The target is a bacterial VapC family toxin from a type II toxin-antitoxin system: MKILLDTHLLIWAKTLPARLPQAAREAIVDELAAPYFSTVSIWEASIKFGLGRDDSSLVEPRRLRSVLLESGFEELDLSARHALAVSDLPLHHGDPFDRMLITQAKLEAMLFLTADKELAEYGDPVRLVG

The starting minibinder has 84 residues: DEEEIEEELLSEEFAEKIVKKFLKKLGSDKSFADLTDNELLDLHLFMAKEIKEKAGKLGIKKKKRLVTRAWLYFYAKNAEAREQ

This is the structural model for those sequences.
């Protein structure tokens, strides 16, 4: 089963897994799972890192990507097909990063894991884990 | 065999060894509890390199998945102690 994690879960999984909900931990280690991260999450991390240069708690995006690739996560690229399809997503939530991630998960037949209760409004393929 | 390698790599003893080795390499008085998020990413990558070296005959996909399993189970226990 292909699973796509939201940006916060990715960061927690690679830094402070104590914050990771149990359901997310179980999904990531499931032998039948194929965990993915999107370049959209790398882009989000890059924007935040650039804006908050004095904030030592912000993850450096090159480190984050390297760890994900070296620990068995597959990288999902952002395509024009994904970018065009986001306009079909209902306007339940305004965050463009989350909207793109959900759109990618729909198009690529992935389960989308999130701890953000507001995203549960989208229904399938969104799986609330927190 | 593969099962013995996995058992060793998922042990608390291996995790403690990796953390000690990383902290020594860092050349700092920092404890695990004091590591920044970026230093935790560096530690995670350091662990990935160590696992790749010790699990040389396991398939590449299995080695990489072991890195995540080790981090989630054993380093998460150490990260939980940081919340004190």
């Amino acid at each position: 089963m292909k699973i796509l994690l939201d940006t916060h879960l990715l960061i927690w999984a690679k830094t402070l897994p104590a914050r990771l909900p149990q359901a997310a931990r179980e999904a990531i280690v499931d032998e039948l799972a194929a965990p993915y991260f999107s370049t959209v999450s790398i882009w989000e991390a890059s924007i935040k890192f650039g804006l908050g240069r004095d904030d030592s708690s912000l993850v450096e995006p090159r480190r984050l990507r390297s760890v994900l690739l070296e620990s068995g996560f597959e990288e999902l690229d952002l395509s024009a097909r994904h970018a065009l399809a986001v306009s079909d997503l209902p306007l339940h939530h305004g965050d463009p990063f989350d909207r793109m991630l959900i759109t990618q998960a729909k198009l690529e037949a992935m389960l989308f894991l999130t701890a953000d209760k507001e995203l549960a409004e989208y229904g399938d393929p969104v799986r609330l884990v927190g | 065999d593969e099962e013995e390698i996995e058992e060793e790599l998922l042990s608390e003893e291996f995790a403690e060894k990796i953390v000690k080795k990383f902290l020594k390499k860092l050349g700092s008085d920092k404890s695990f509890a004091d590591l920044t998020d970026n230093e935790l990413l560096d530690l995670h990558l350091f662990m990935a390199k160590e696992i790749k070296e010790k699990a040389g005959k396991l398939g590449i996909k299995k080695k990489k998945r072991l890195v995540t399993r080790a981090w989630l189970y054993f380093y998460a226990k150490n990260a939980e102690a940081r919340e004190q």

The site is largely helical, taking in target residues A13 to P17, R25 to P35 and S56 to F73, and the binder meets it with helices 3 and 4. All structures and outcomes here are computed rather than measured, so real binding may differ. Each variant mutates the parent, the best design so far, and replaces it only by improving on it.

Problem: Is the L41I+H44D+R65K+A76S version predicted to be a better binder than the parent?

Solution: No, it is predicted to be poorer. In helix 3, the branched I41 loses leucine's contacts with target K14 and L64, while D44 trades a hydrogen bond to the backbone of target K14 for a salt bridge. In helix 4, K65 keeps arginine's backbone bonds and S76 makes no lasting contact. Thinner packing at 41 is a plausible cause.

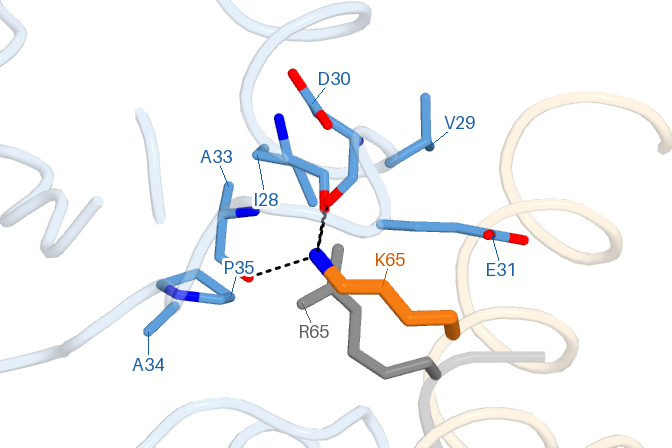
R65K near target I28, D30 and A33, with the old side chain gray, the new one orange and target residues blue. Throughout, dashed lines are the polar contacts of just the one model drawn; the discussion ignores those that don't recur across predictions.

Problem: Is it true that N38H+L40A+H44Y+A76K would leave predicted binding unaffected?

Solution: No, predicted binding drops sharply. H38 keeps the hydrogen bond to the backbone of target E60 but loses the one to L58, and the short A40 gives up leucine's packing against target T15 and L16. Y44 still bonds to target K14, and K76 only grazes the target. The losses at 38 and 40 may add up.

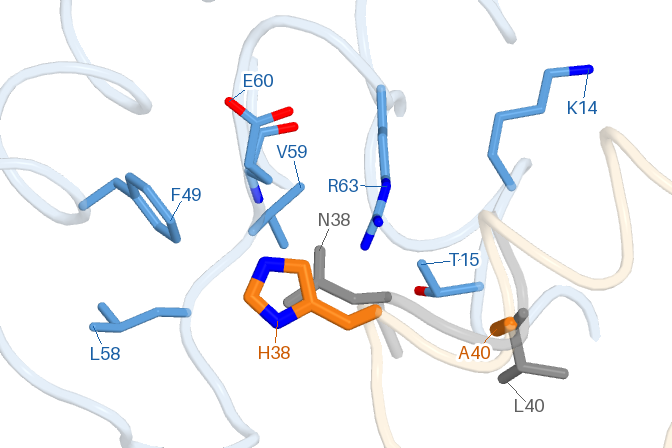
N38H and L40A near target T15, L58, V59 and E60.

Problem: Would the L45K+T68N variant be expected to bind more weakly than the parent, or more strongly?

Solution: Probably neither; they are modelled as roughly equal, and the parent stays. K45 loosens leucine's contact with target S66, V67 and E70. In helix 4, N68 keeps a hydrogen bond to target K14 and exchanges those to S71 for one to the I28 backbone. The mutations could be harmless or could offset each other.

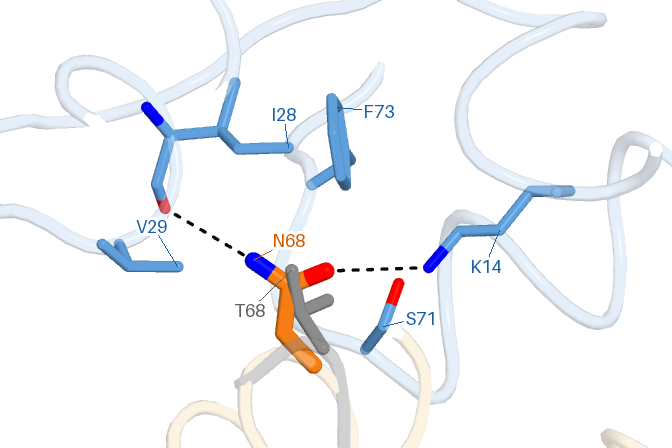
T68N near target K14, I28 and S71.

Problem: Does N38Q+R65Y make a better binder in the predictions?

Solution: No, it is predicted to be far poorer. Q38, one carbon longer, holds target E60 but lets go of L58, V59 and R63. Y65 rests against target V29 and E31 without arginine's bonds to the I28, D30 and A33 backbone. Both ends of the interface lose polar anchors, which may explain the size of the drop.

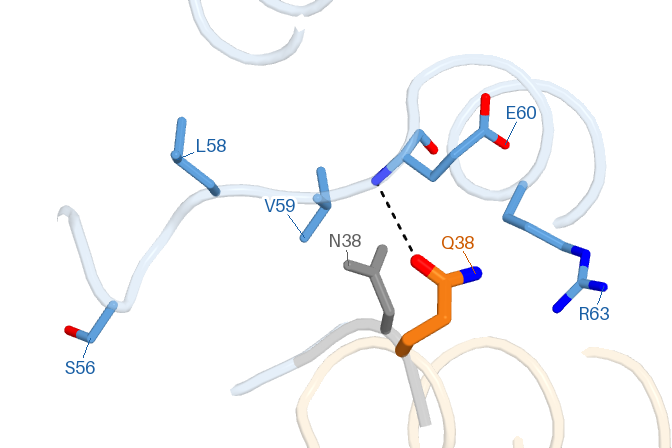
N38Q near target L58, V59, E60 and R63.

Problem: Would modelled binding be unaffected by R69Y+E80N?

Solution: No, modelled binding drops. Y69 lies against target V29 as arginine does, and position 80 hardly reaches the target in either form. Binder W71 loses contact with target P17, but the contacts offer no clear explanation.

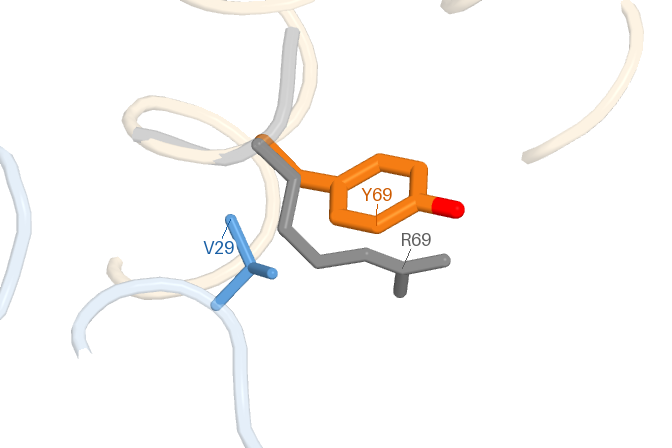
R69Y beside target V29.

Problem: Is D37Q+K52N+A76L+E80T predicted to weaken binding or strengthen it?

Solution: Probably neither; predicted binding is roughly equal, so the parent stays. The longer Q37 adds hydrogen bonds to target T15 and the S57 backbone, and L76 reaches target A18 and R25. N52 gives up lysine's salt bridge with target E70, and T80 stays clear of the target. Gains and losses may cancel.

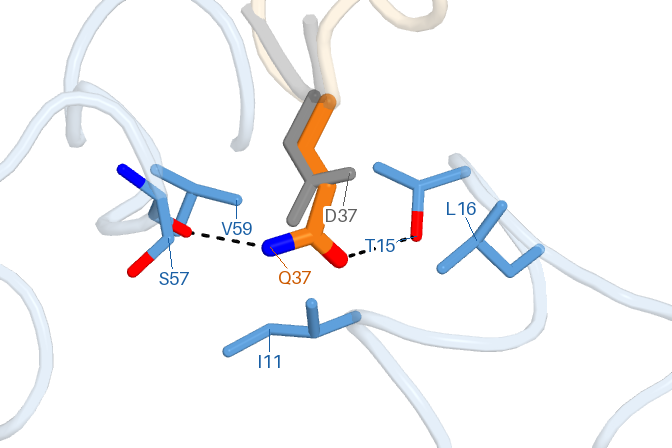
D37Q near target T15, L16 and S57.

Problem: Is the R65H+V67Y version expected to bind better than the parent?

Solution: No, it is expected to bind less well. H65 touches target E31 but makes none of arginine's backbone bonds. Y67 loses valine's contact with target S71, and binder L41 comes away from target K14 and T15. The two rings may disturb how the helices sit.

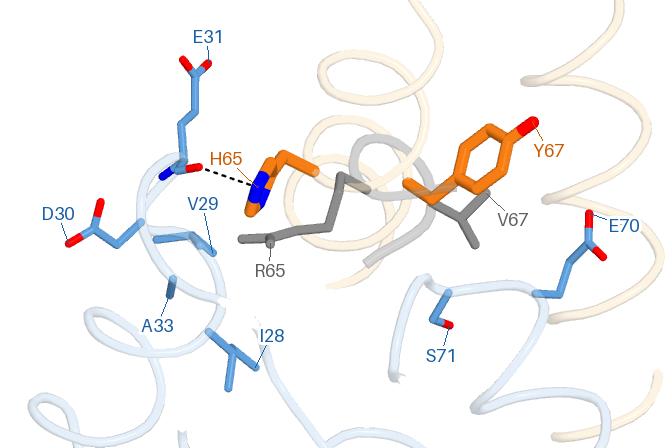
R65H and V67Y near target D30, E31, E70 and S71.

Problem: Is it true that D37A+L41Y+K64E+R82I would make no difference to predicted binding?

Solution: No, predicted binding falls steeply. Y41 keeps most of leucine's neighbours but not target K14, and A37 moves from target T15 to L58. E64 loses lysine's bond to the target L69 backbone and puts a negative charge near target E70, while I82 makes no lasting contact. Binder N38 also loses much of its hold, perhaps because the bulky tyrosine displaces helix 3.

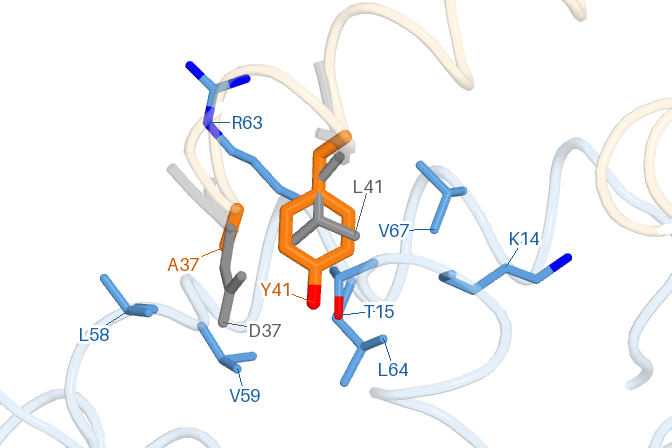
L41Y and D37A near target T15, L58, V59 and R63.

Problem: Would the L72F+Y75M variant be modelled as weaker than the parent, or stronger?

Solution: Stronger, most likely, by the prediction, and it becomes the parent. In helix 4, L72 meets only target P17, whereas F72 spreads across target A13, P17, L20, R25, I28 and V29. M75 adds a contact with target P17 that tyrosine does not sustain. The ring appears to fill a mostly hydrophobic pocket, though both mutations may contribute.

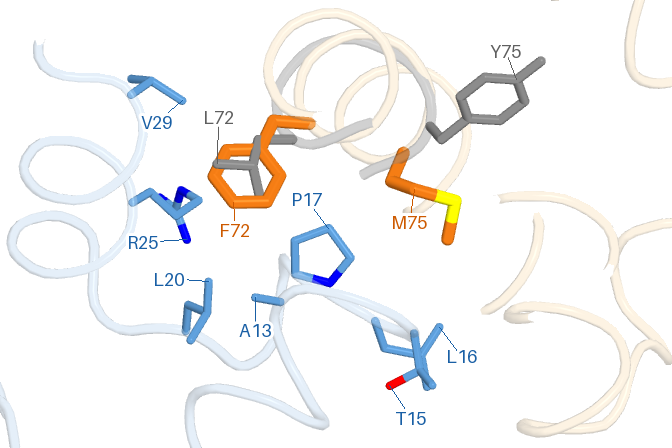
L72F and Y75M near target A13, P17, L20, R25 and V29.

Problem: Is the L40H+K64Y version a better binder than the parent, as computed?

Solution: No, it is computed to be poorer. H40 still meets target T15 and L16, and Y64 still meets target E70, S71 and G72. However, lysine's charge and its bond to the target L69 backbone are gone, and binder T68 loses its bond to target K14. These polar losses may be responsible.

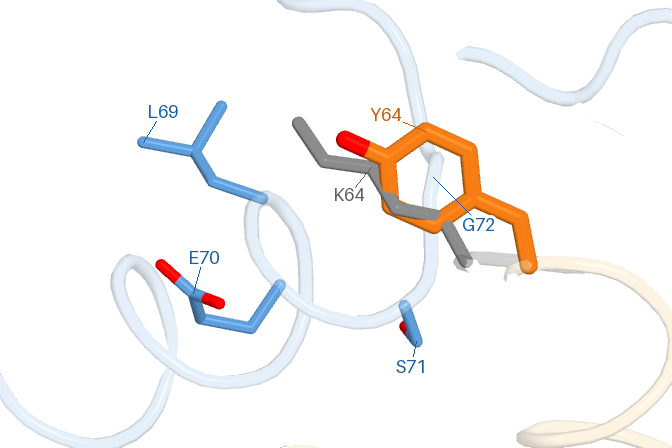
K64Y near target L69, E70, S71 and G72.

Problem: Would E12N+H44N+T68N+R69Q leave expected binding unchanged?

Solution: No, expected binding rises, and all four mutations pass into the new parent. N44 keeps histidine's bond to the target K14 backbone with less bulk. N68 keeps threonine's bonds to target K14 and the S71 backbone and adds contact with I28. Q69 stays against target V29, and N12 lies outside the interface. Binder A48 and K49 now reach target E70, suggesting that the helices settle differently, but no single mutation can be credited.

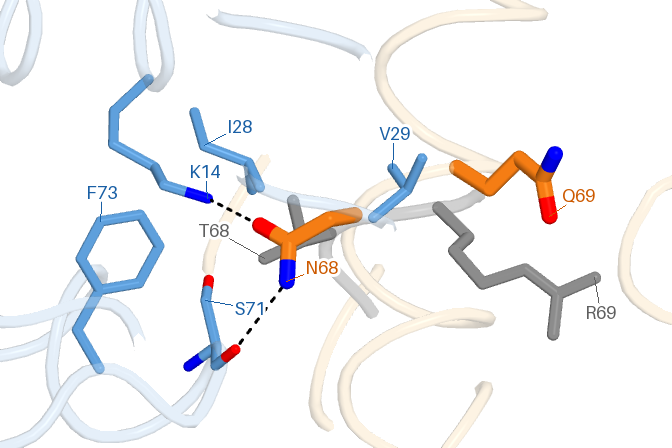
T68N and R69Q near target K14, I28, V29 and S71.

Problem: Is N38H+L45H+A48V+F72Y predicted to bind more weakly or more strongly than the parent?

Solution: More weakly, most likely, according to the prediction. H38 loses both of asparagine's bonds to the target backbone. Y72 loses target I28 and brings a hydroxyl to a largely nonpolar pocket. H45 gains a hydrogen bond to target E70, which V48 touches as alanine does, but this apparently cannot compensate.

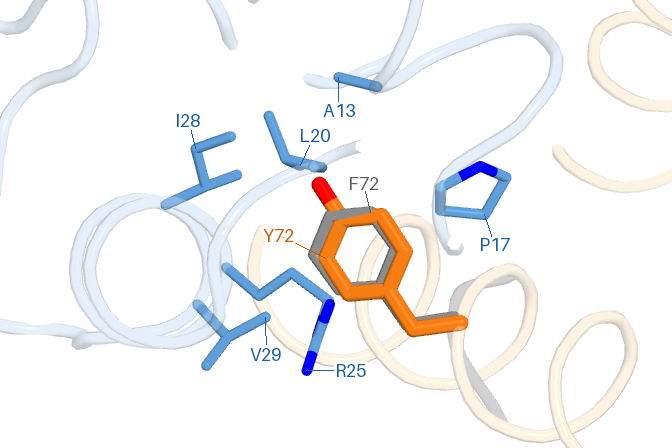
F72Y near target P17, L20, I28 and V29.

Problem: Does the binder mutation set A33E+R65K+N68Q+F72L give a better predicted binder?

Solution: No, a poorer one is predicted. L72 reaches only target P17 and I28, and the longer Q68 loses target K14 and I28. K65 trades this parent's salt bridge with target E31 for backbone bonds, while binder E33, in a loop, has no lasting contact. An underfilled pocket and the missing bond to target K14 are likely contributors.

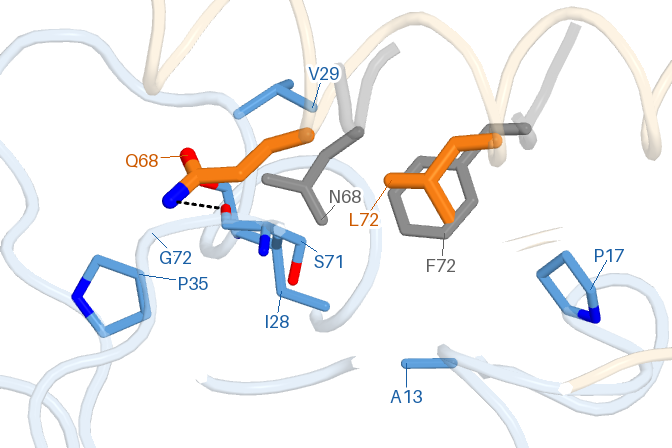
F72L and N68Q near target P17, I28 and S71.

Problem: Is it true that Q69R+F72L would leave modelled binding as it is?

Solution: No, modelled binding drops a long way. Both mutations restore starting residues. R69 keeps target V29 and gains a salt bridge with E31, but L72 retains only target P17 from the pocket. Since the design that first gains F72 and improves also carries R69, losing the ring is the likelier cause.

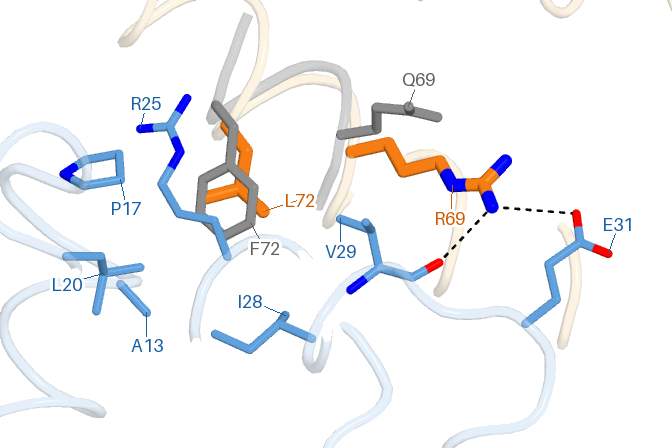
F72L and Q69R near target P17, V29 and E31.

Problem: Would the D37G+A48S+K49Q+N68L variant be expected to bind more weakly, or more strongly?

Solution: Much more weakly, in the prediction. L68 nestles against target I28, S71 and F73 but cannot replace asparagine's side-chain hydrogen bonding. S48 slackens the contact with target E70, and Q49 removes a positive charge beside it. G37 has little contact to lose, though glycine may destabilize helix 3. Any of these could contribute.

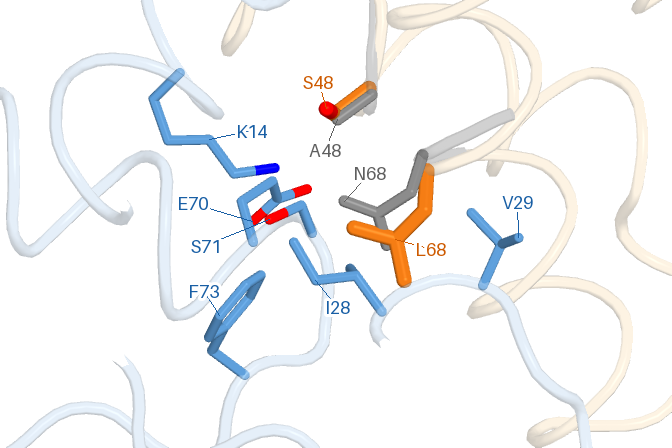
N68L and A48S near target K14, I28, E70 and S71.

Problem: Is the N44T+A48M+N68E+F72W version predicted to be a better binder than the parent?

Solution: No, it is predicted to be much poorer. W72 meets target P17, A18 and R25 but leaves A13, L20, I28 and V29, suggesting that it is too large for the pocket. E68 forms a salt bridge with target K14 but loses the S71 backbone bond. T44 preserves asparagine's contacts, and M48 adds target S71.

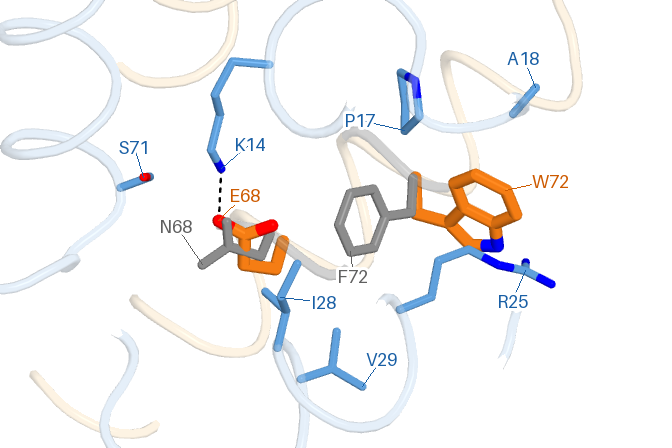
F72W and N68E near target K14, P17, R25 and S71.

The best design overall carries E12N+H44N+T68N+R69Q+L72F+Y75M, and is predicted to bind far better than the start, with a confidently modelled interface: DEEEIEEELLSNEFAEKIVKKFLKKLGSDKSFADLTDNELLDLNLFMAKEIKEKAGKLGIKKKKRLVNQAWFYFMAKNAEAREQ

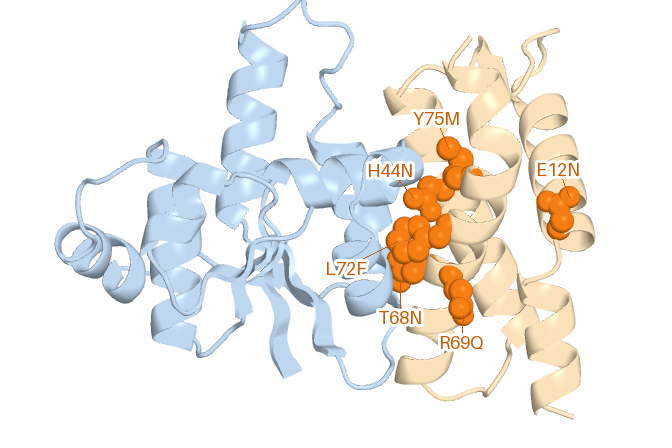
The whole final complex, with the target pale blue, the binder pale orange and side chains that differ from the start as orange spheres.

Because the mutations come in groups, the preferences at single positions are inferences. The predictions favor phenylalanine at binder position 72, filling the pocket of target A13, P17, L20, R25, I28 and V29, with M75 alongside. They also favor leucine at binder position 41, against target T15, V59, R63 and L64.

Around these hydrophobic anchors, the predictions favor compact, neutral hydrogen bonders: binder N38 for the backbone of target L58 and E60, and binder N44 and N68 for target K14, with N68 also holding the S71 backbone. Charged binder residues complete the interface, with D42 pairing with target R63, K52 with target E70, and K62 and R65 with target E31, while K64 bonds to the target backbone.

The predictions argue against leucine, tyrosine or tryptophan at binder position 72, larger residues at 38, replacing L41, K64 or R65, and glutamine, leucine or glutamate at 68. Variants that gain a salt bridge while loosening a hydrophobic anchor are predicted to bind less well.